# Editing a minibinder against a DUF1844 domain-containing protein

The target is a DUF1844 domain-containing protein from Bacteroidota, possibly one domain of it: MKLPVFKNLAKNVSIEAMETALEVLEVYADSPAVKEPEQEVIGEMISNICGAMEMKQMMEEEGLDERTAANTFMQRVMGSIDK

The starting design is an 87-residue minibinder: SNNESYEERMQRVIEALLNHPQLRAVYDEMARDVTSAIRNGGMTFTEIVKKYAAVIMERVGKSEEDARALAVVALGGAIDEVRAANQ

Computed backbone of the complex, before any changes:
């Protein structure tokens, strides 16, 4: 997972567009022509998109810019573990 | 940004998750489903995130928002393990 990718997606891409991208990637990955190394890359892309959607939801609900939201996301995930 | 790299922060989060007994148990189950999805198909990655967010809520007692975020991070960790195992 790559936090700079999360930040860029959350800043520039709507949640609806990210949901559509997830649908496309999962249908793409369903083909037997897509081999295991490509499945791993697609899985990483999906994990980053899912993280960006969670981060963007937080930005919208709390009025945060993308720089603040990226740091806050990581702090909150860590904090949820420690509690 | 701060002094700590992205990779260092994510690594600390993953290590904390794996050191939490209840979350580590969920992660181990999730990692098996991720490995199977990559190698055999069946479940989609978003279906896996939804499944294990629900497991984290019910078994570990996290809020829905926290459970979704933890499940997304765990998905990334599980995929990284499959990639490492294939090298």

The site is mostly helical. Binder helix 1 lies against a hydrophobic patch formed by target M74, V77, M78 and I81. Binder helix 4 runs past target F73, C50, S47 and G43 to the acidic pair E40 and E44, while the start of binder helix 3 meets target L22 and E26.

All structures and binding effects here are predicted by computation, and none is an experimental result. Each round edits the parent, meaning the best design so far.

## Round 1: L17F and V73K

It would seem that L17F with V73K leaves predicted affinity far lower. In the parent, binder L17 grazes target I81, and binder V73 grazes target M1 and V77. The variant cannot be placed reliably, so its contacts are unknown. A larger ring or a charge in these nonpolar surroundings could be responsible.

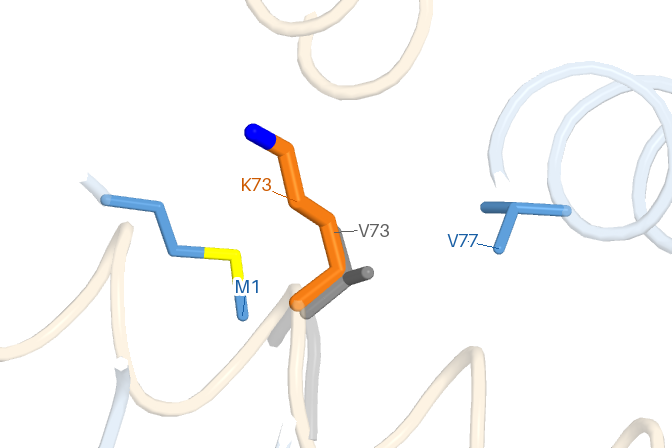
V73K beside target M1 and V77, with the old side chain gray, the new one orange and target residues blue. Only one of the repeated predictions is pictured each time, with dashes for its possible hydrogen bonds; the text goes by what most predictions agree on, which may be fewer bonds.

## Round 2: D66T

Should D66T be made, recognition of the target is predicted to deteriorate. Binder D66 rests against target S80, whereas threonine only brushes S80 and R76. The binder shifts, gaining a salt bridge to target E61 but losing contacts with target N71, M78 and I81. Whether that movement causes the decline is uncertain.

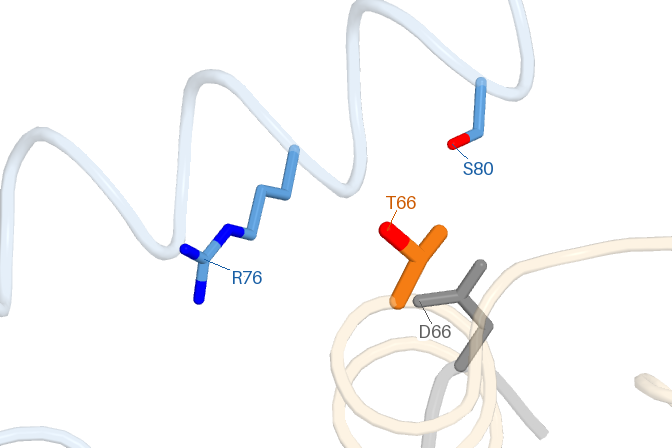
D66T beside target R76 and S80.

## Round 3: R83V

Of the parent and the R83V variant, neither is predicted to be the better binder. Binder R83 leans on target E40 and forms a salt bridge with E44. Valine keeps only the packing, which suggests that the bridge adds little, as is common for ion pairs exposed to water.

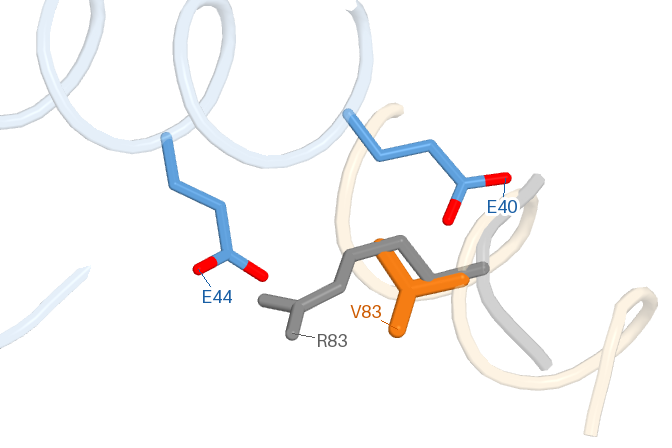
R83V beside target E40 and E44.

## Round 4: I79A and V82E

Together, I79A and V82E appear to leave modelled affinity lower. Binder I79 covers target G43, which alanine hardly reaches. Binder V82 lies against target E40, and glutamate keeps that contact while bringing like charges together. Lost packing and repulsion are both plausible costs.

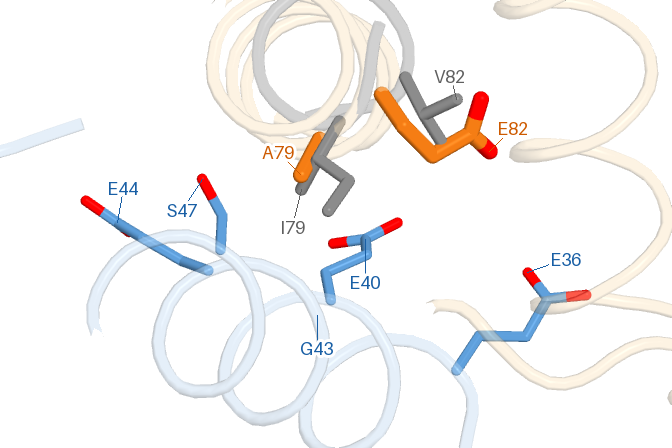
I79A and V82E beside target E40, G43 and E44.

## Round 5: R9N

If R9N is made, recognition is expected to continue essentially unaltered. Asparagine gives up the hydrogen bond from binder R9 to target N71 but still touches target M74, and binder Y6 gains contact with target F6 and M74. The bond may be dispensable, or the new packing may offset its loss.

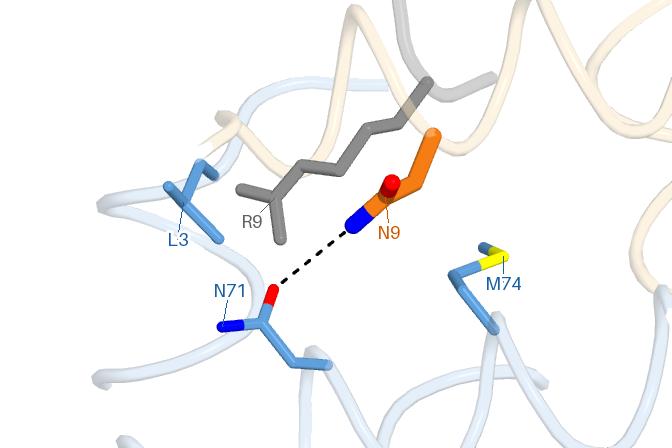
R9N beside target L3, N71 and M74.

## Round 6: H20V

Between the parent and the H20V variant, the better predicted binder is the parent. Binder H20 reaches target I81 from the loop after helix 1, while valine finds no lasting contact. Binder I38 and V82 also lose their packing against target E36 and E40, respectively. Valine is probably too short to cover this edge of the hydrophobic patch.

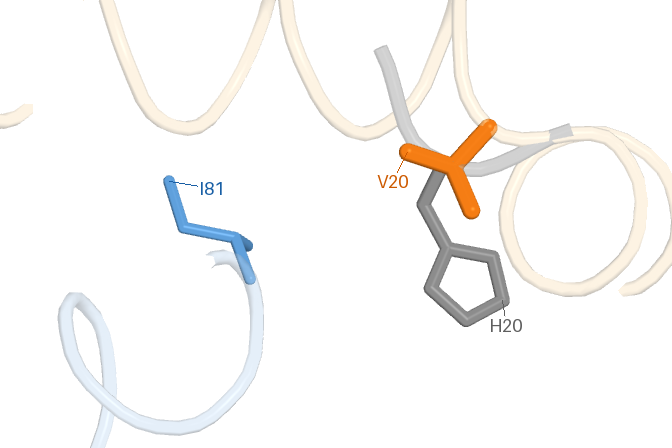
H20V beside target I81.

## Round 7: L23R and I79F

It would seem that L23R with I79F leaves computed affinity far lower. In the parent, binder L23 meets target I81 and binder I79 meets target G43. No dependable arrangement emerges for the variant. Arginine may bury a charge, or phenylalanine may crowd the target helix, but the pair does not separate these explanations.

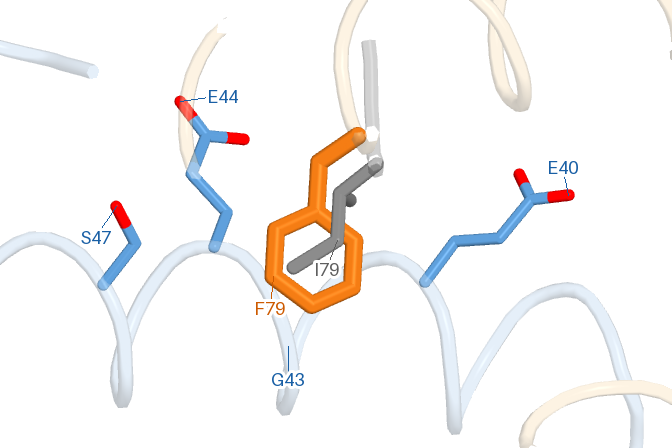
I79F beside target E40, G43, E44 and S47.

## Round 8: D80A

Should D80A be made, predicted recognition stays about the same. Alanine removes the negative charge that binder D80 holds near target E44 and makes no stable contact itself. The binder shifts and loses the same contacts with target N71, M78 and I81 as in round 2, so those losses alone do not explain that earlier decline.

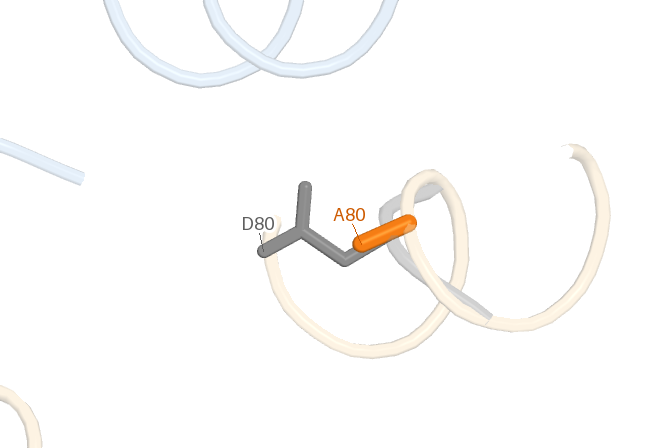
D80A, with the old binder superimposed on the new pose.

## Round 9: D80P and R83E

Neither the parent nor the variant with D80P and R83E is the clearly better binder in prediction. Proline removes the like charge near target E44 and touches target E40. Glutamate loses the contacts of binder R83, and the hydrogen bond from binder N86 to target E40 also goes. Gains and losses may cancel, or this end of helix 4 may simply be tolerant.

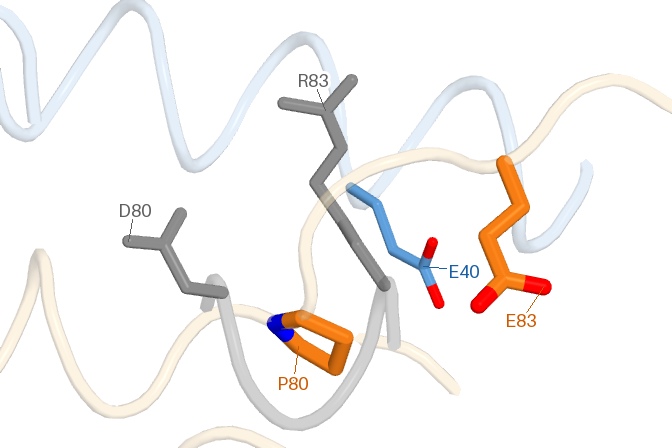
D80P and R83E beside target E40, with the old binder superimposed on the new pose.

## Round 10: R39Y and D66I

R39Y with D66I seems to leave predicted affinity where it was. Tyrosine loses the faint contact of binder R39 with target E36. Isoleucine at binder position 66 trades target S80 for R76, whose long side chain offers nonpolar surface. Aspartate thus looks replaceable, at least in this pairing, and isoleucine may supply packing that threonine does not.

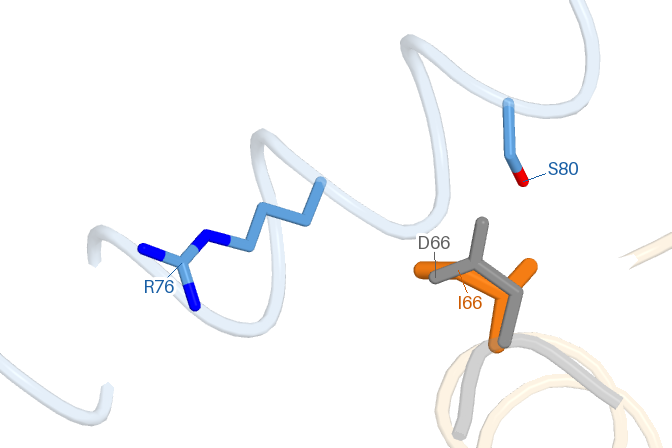
D66I beside target R76 and S80.

## Round 11: A69G

Should A69G be made, recognition is predicted to improve greatly. Binder A69, in helix 4, presses on target F73, while glycine only skims target V77. One turn away, binder E65 gains a salt bridge with target R76.

Glycine usually costs helix stability, so a reasonable inference is that the alanine methyl group keeps the helices from settling together. A contact can be an obstruction. This variant replaces the starting design as the parent.

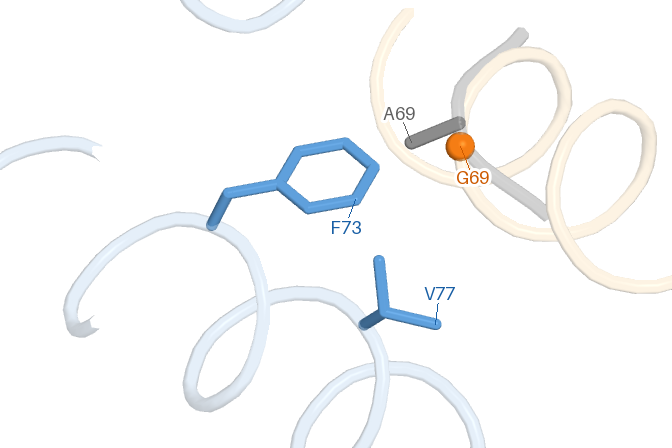
A69G beside target F73 and V77.

## Round 12: Y6D and L75F

Of the parent and the variant with Y6D and L75F, the better predicted binder is the variant. Aspartate at binder position 6 keeps the tyrosine's contacts with target L3 and P4 and adds a salt bridge to target K7. Binder L75 reaches only target S47, whereas phenylalanine spreads across G43, I46 and S47. Binder F45 also gains target I42.

A flat ring plausibly suits the surface left open by target G43, though either edit could supply the gain. Both are carried forward alongside A69G.

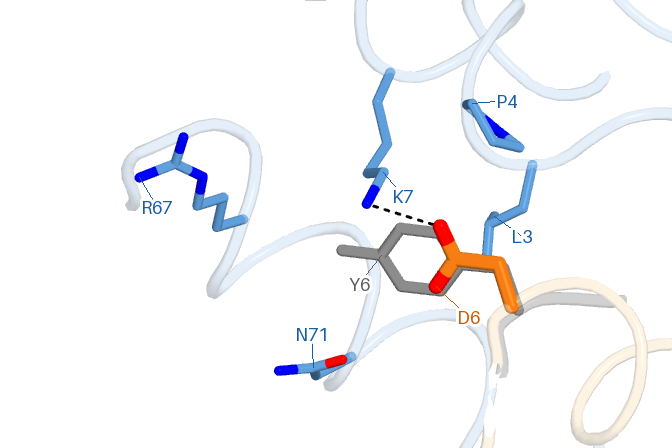
Y6D beside target L3, P4 and K7.

## Round 13: L23I and F75L

It appears that L23I with F75L leaves modelled affinity lower. Binder position 23 still meets target I81, but leucine at 75 retreats to target S47 alone. Binder F45 loses target I42, and binder K62 loses its hydrogen bond to the target K83 backbone. This fits a useful role for the ring, although L23I may share the blame.

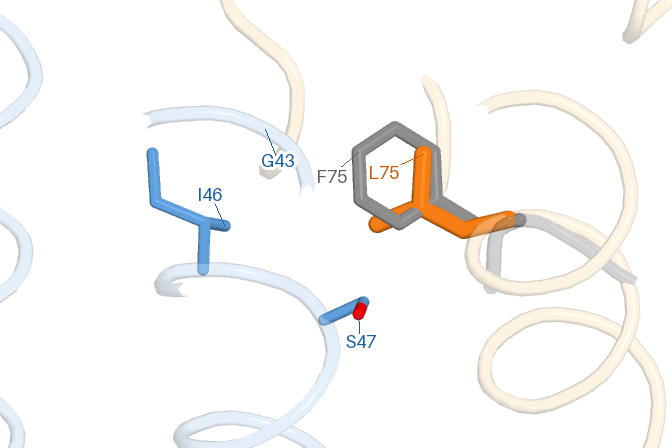
F75L beside target G43, I46 and S47.

## Round 14: L17Y and I38R

With L17Y and I38R, recognition is expected to deteriorate sharply. Tyrosine touches target I81 more fully than binder L17 does. Arginine exchanges the packing of binder I38 along target E36, Q39 and E40 for a salt bridge to E40, and binder F45 and T46 lose packing nearby. The bridge may be poor compensation, or tyrosine may strain the binder's core.

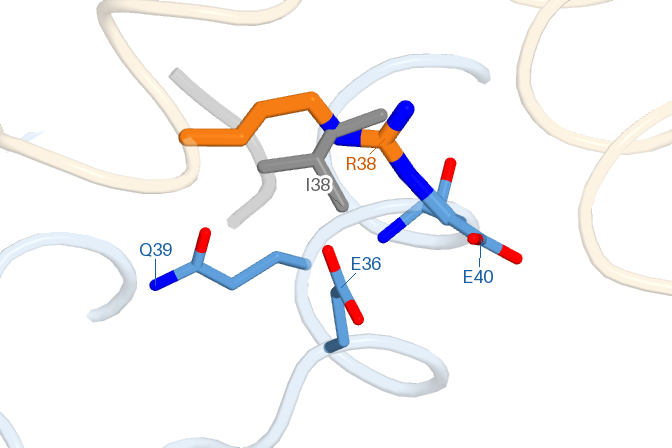
I38R beside target E36, Q39 and E40.

## Round 15: L17A and D80H

Between the parent and the variant with L17A and D80H, the parent is predicted to bind far better. Alanine at binder position 17 contacts target I81, while histidine loses the hydrogen bond that binder D80 now makes to the target M1 backbone. Contacts with target E26, E40 and I42 also disappear.

Since position 80 tolerates other edits in the earlier parent, suspicion falls on binder L17, which may support the fold. No round tests it alone.

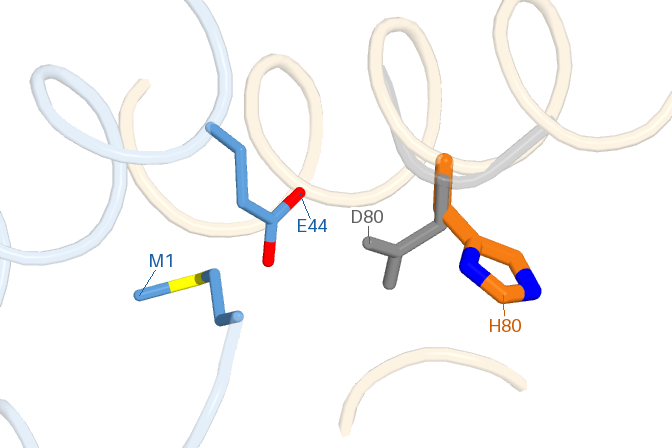
D80H beside target M1 and E44.

## Round 16: V82M and N86S

It would seem that V82M with N86S leaves computed affinity about level. Methionine touches target E40 less than binder V82 does, while serine preserves the hydrogen bond of binder N86 to that residue. The salt bridge from binder R83 to target E44 is lost, again without evident cost.

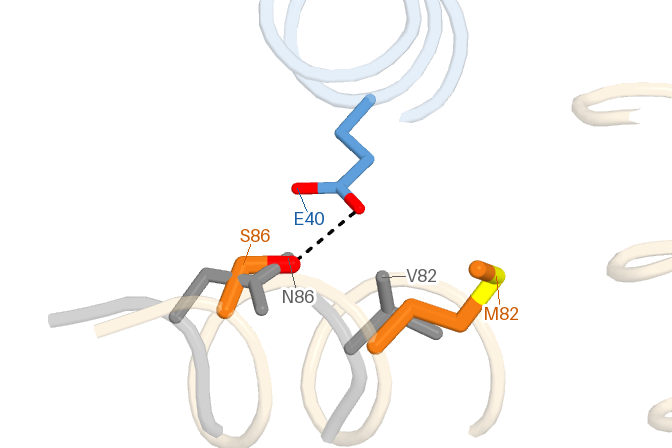
V82M and N86S beside target E40.

## Round 17: V73L

Should V73L be made, predicted recognition continues much as before. In this parent, binder V73 sits against target F73 and V77, and leucine does the same. Binder R12 loses contact with target M78. The hydrophobic patch apparently accepts a slightly larger side chain without rewarding it.

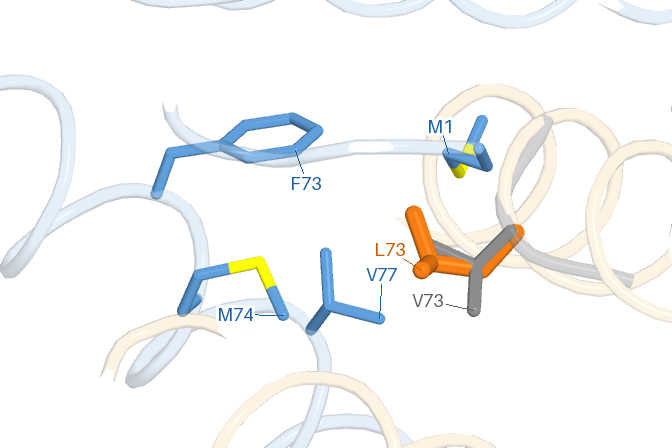
V73L beside target M1, F73, M74 and V77.

## Round 18: D80E

Of the parent and the D80E variant, neither has a clear advantage in predicted binding. Like binder D80, glutamate hydrogen-bonds to the target M1 backbone and sits near the like charge of target E44. The longer side chain seems to preserve the same compromise.

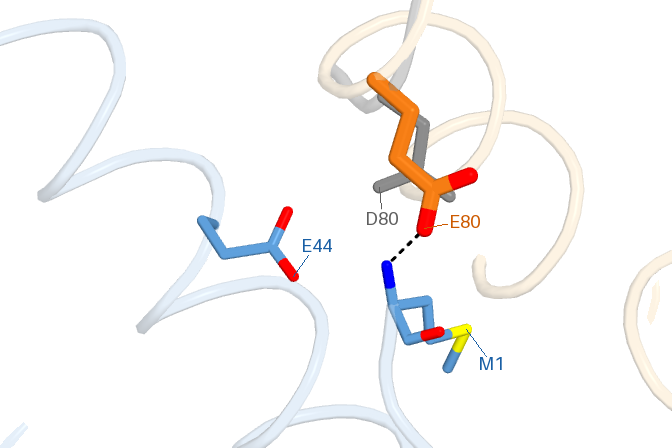
D80E beside target M1 and E44.

## The resulting design

The best design is the round 12 variant, which carries Y6D, A69G and L75F and is predicted to bind far better than the start.

Its sequence is: SNNESDEERMQRVIEALLNHPQLRAVYDEMARDVTSAIRNGGMTFTEIVKKYAAVIMERVGKSEEDARGLAVVAFGGAIDEVRAANQ

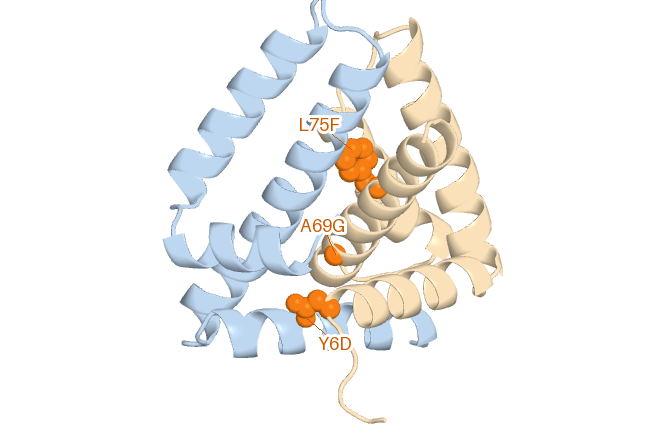
The final complex, with the target pale blue, the binder pale orange and side chains that differ from the start as orange spheres.

## What this target wants from a binder

The predictions favor a close fit along binder helix 4. The clearest preference is for glycine over alanine at position 69, facing target F73 and V77. They also favor phenylalanine at binder position 75, over target G43, I46 and S47, together with aspartate at binder position 6, near target K7. Those two edits share the credit.

Around these positions, the predictions favor keeping binder H20 against target I81. Paired edits suggest, less firmly, keeping aliphatic side chains at binder L17, L23, I38, V73 and I79, with leucine also acceptable at 73. The polar contacts of binder R9 and R83 look dispensable, and binder position 80 accepts several side chains.

The binder edits to avoid on their own evidence are H20V and D66T. Resizing L17 or I79, or putting a charge at 23, 38, 73 or 82, also accompanies weaker predicted binding, though always alongside a second edit.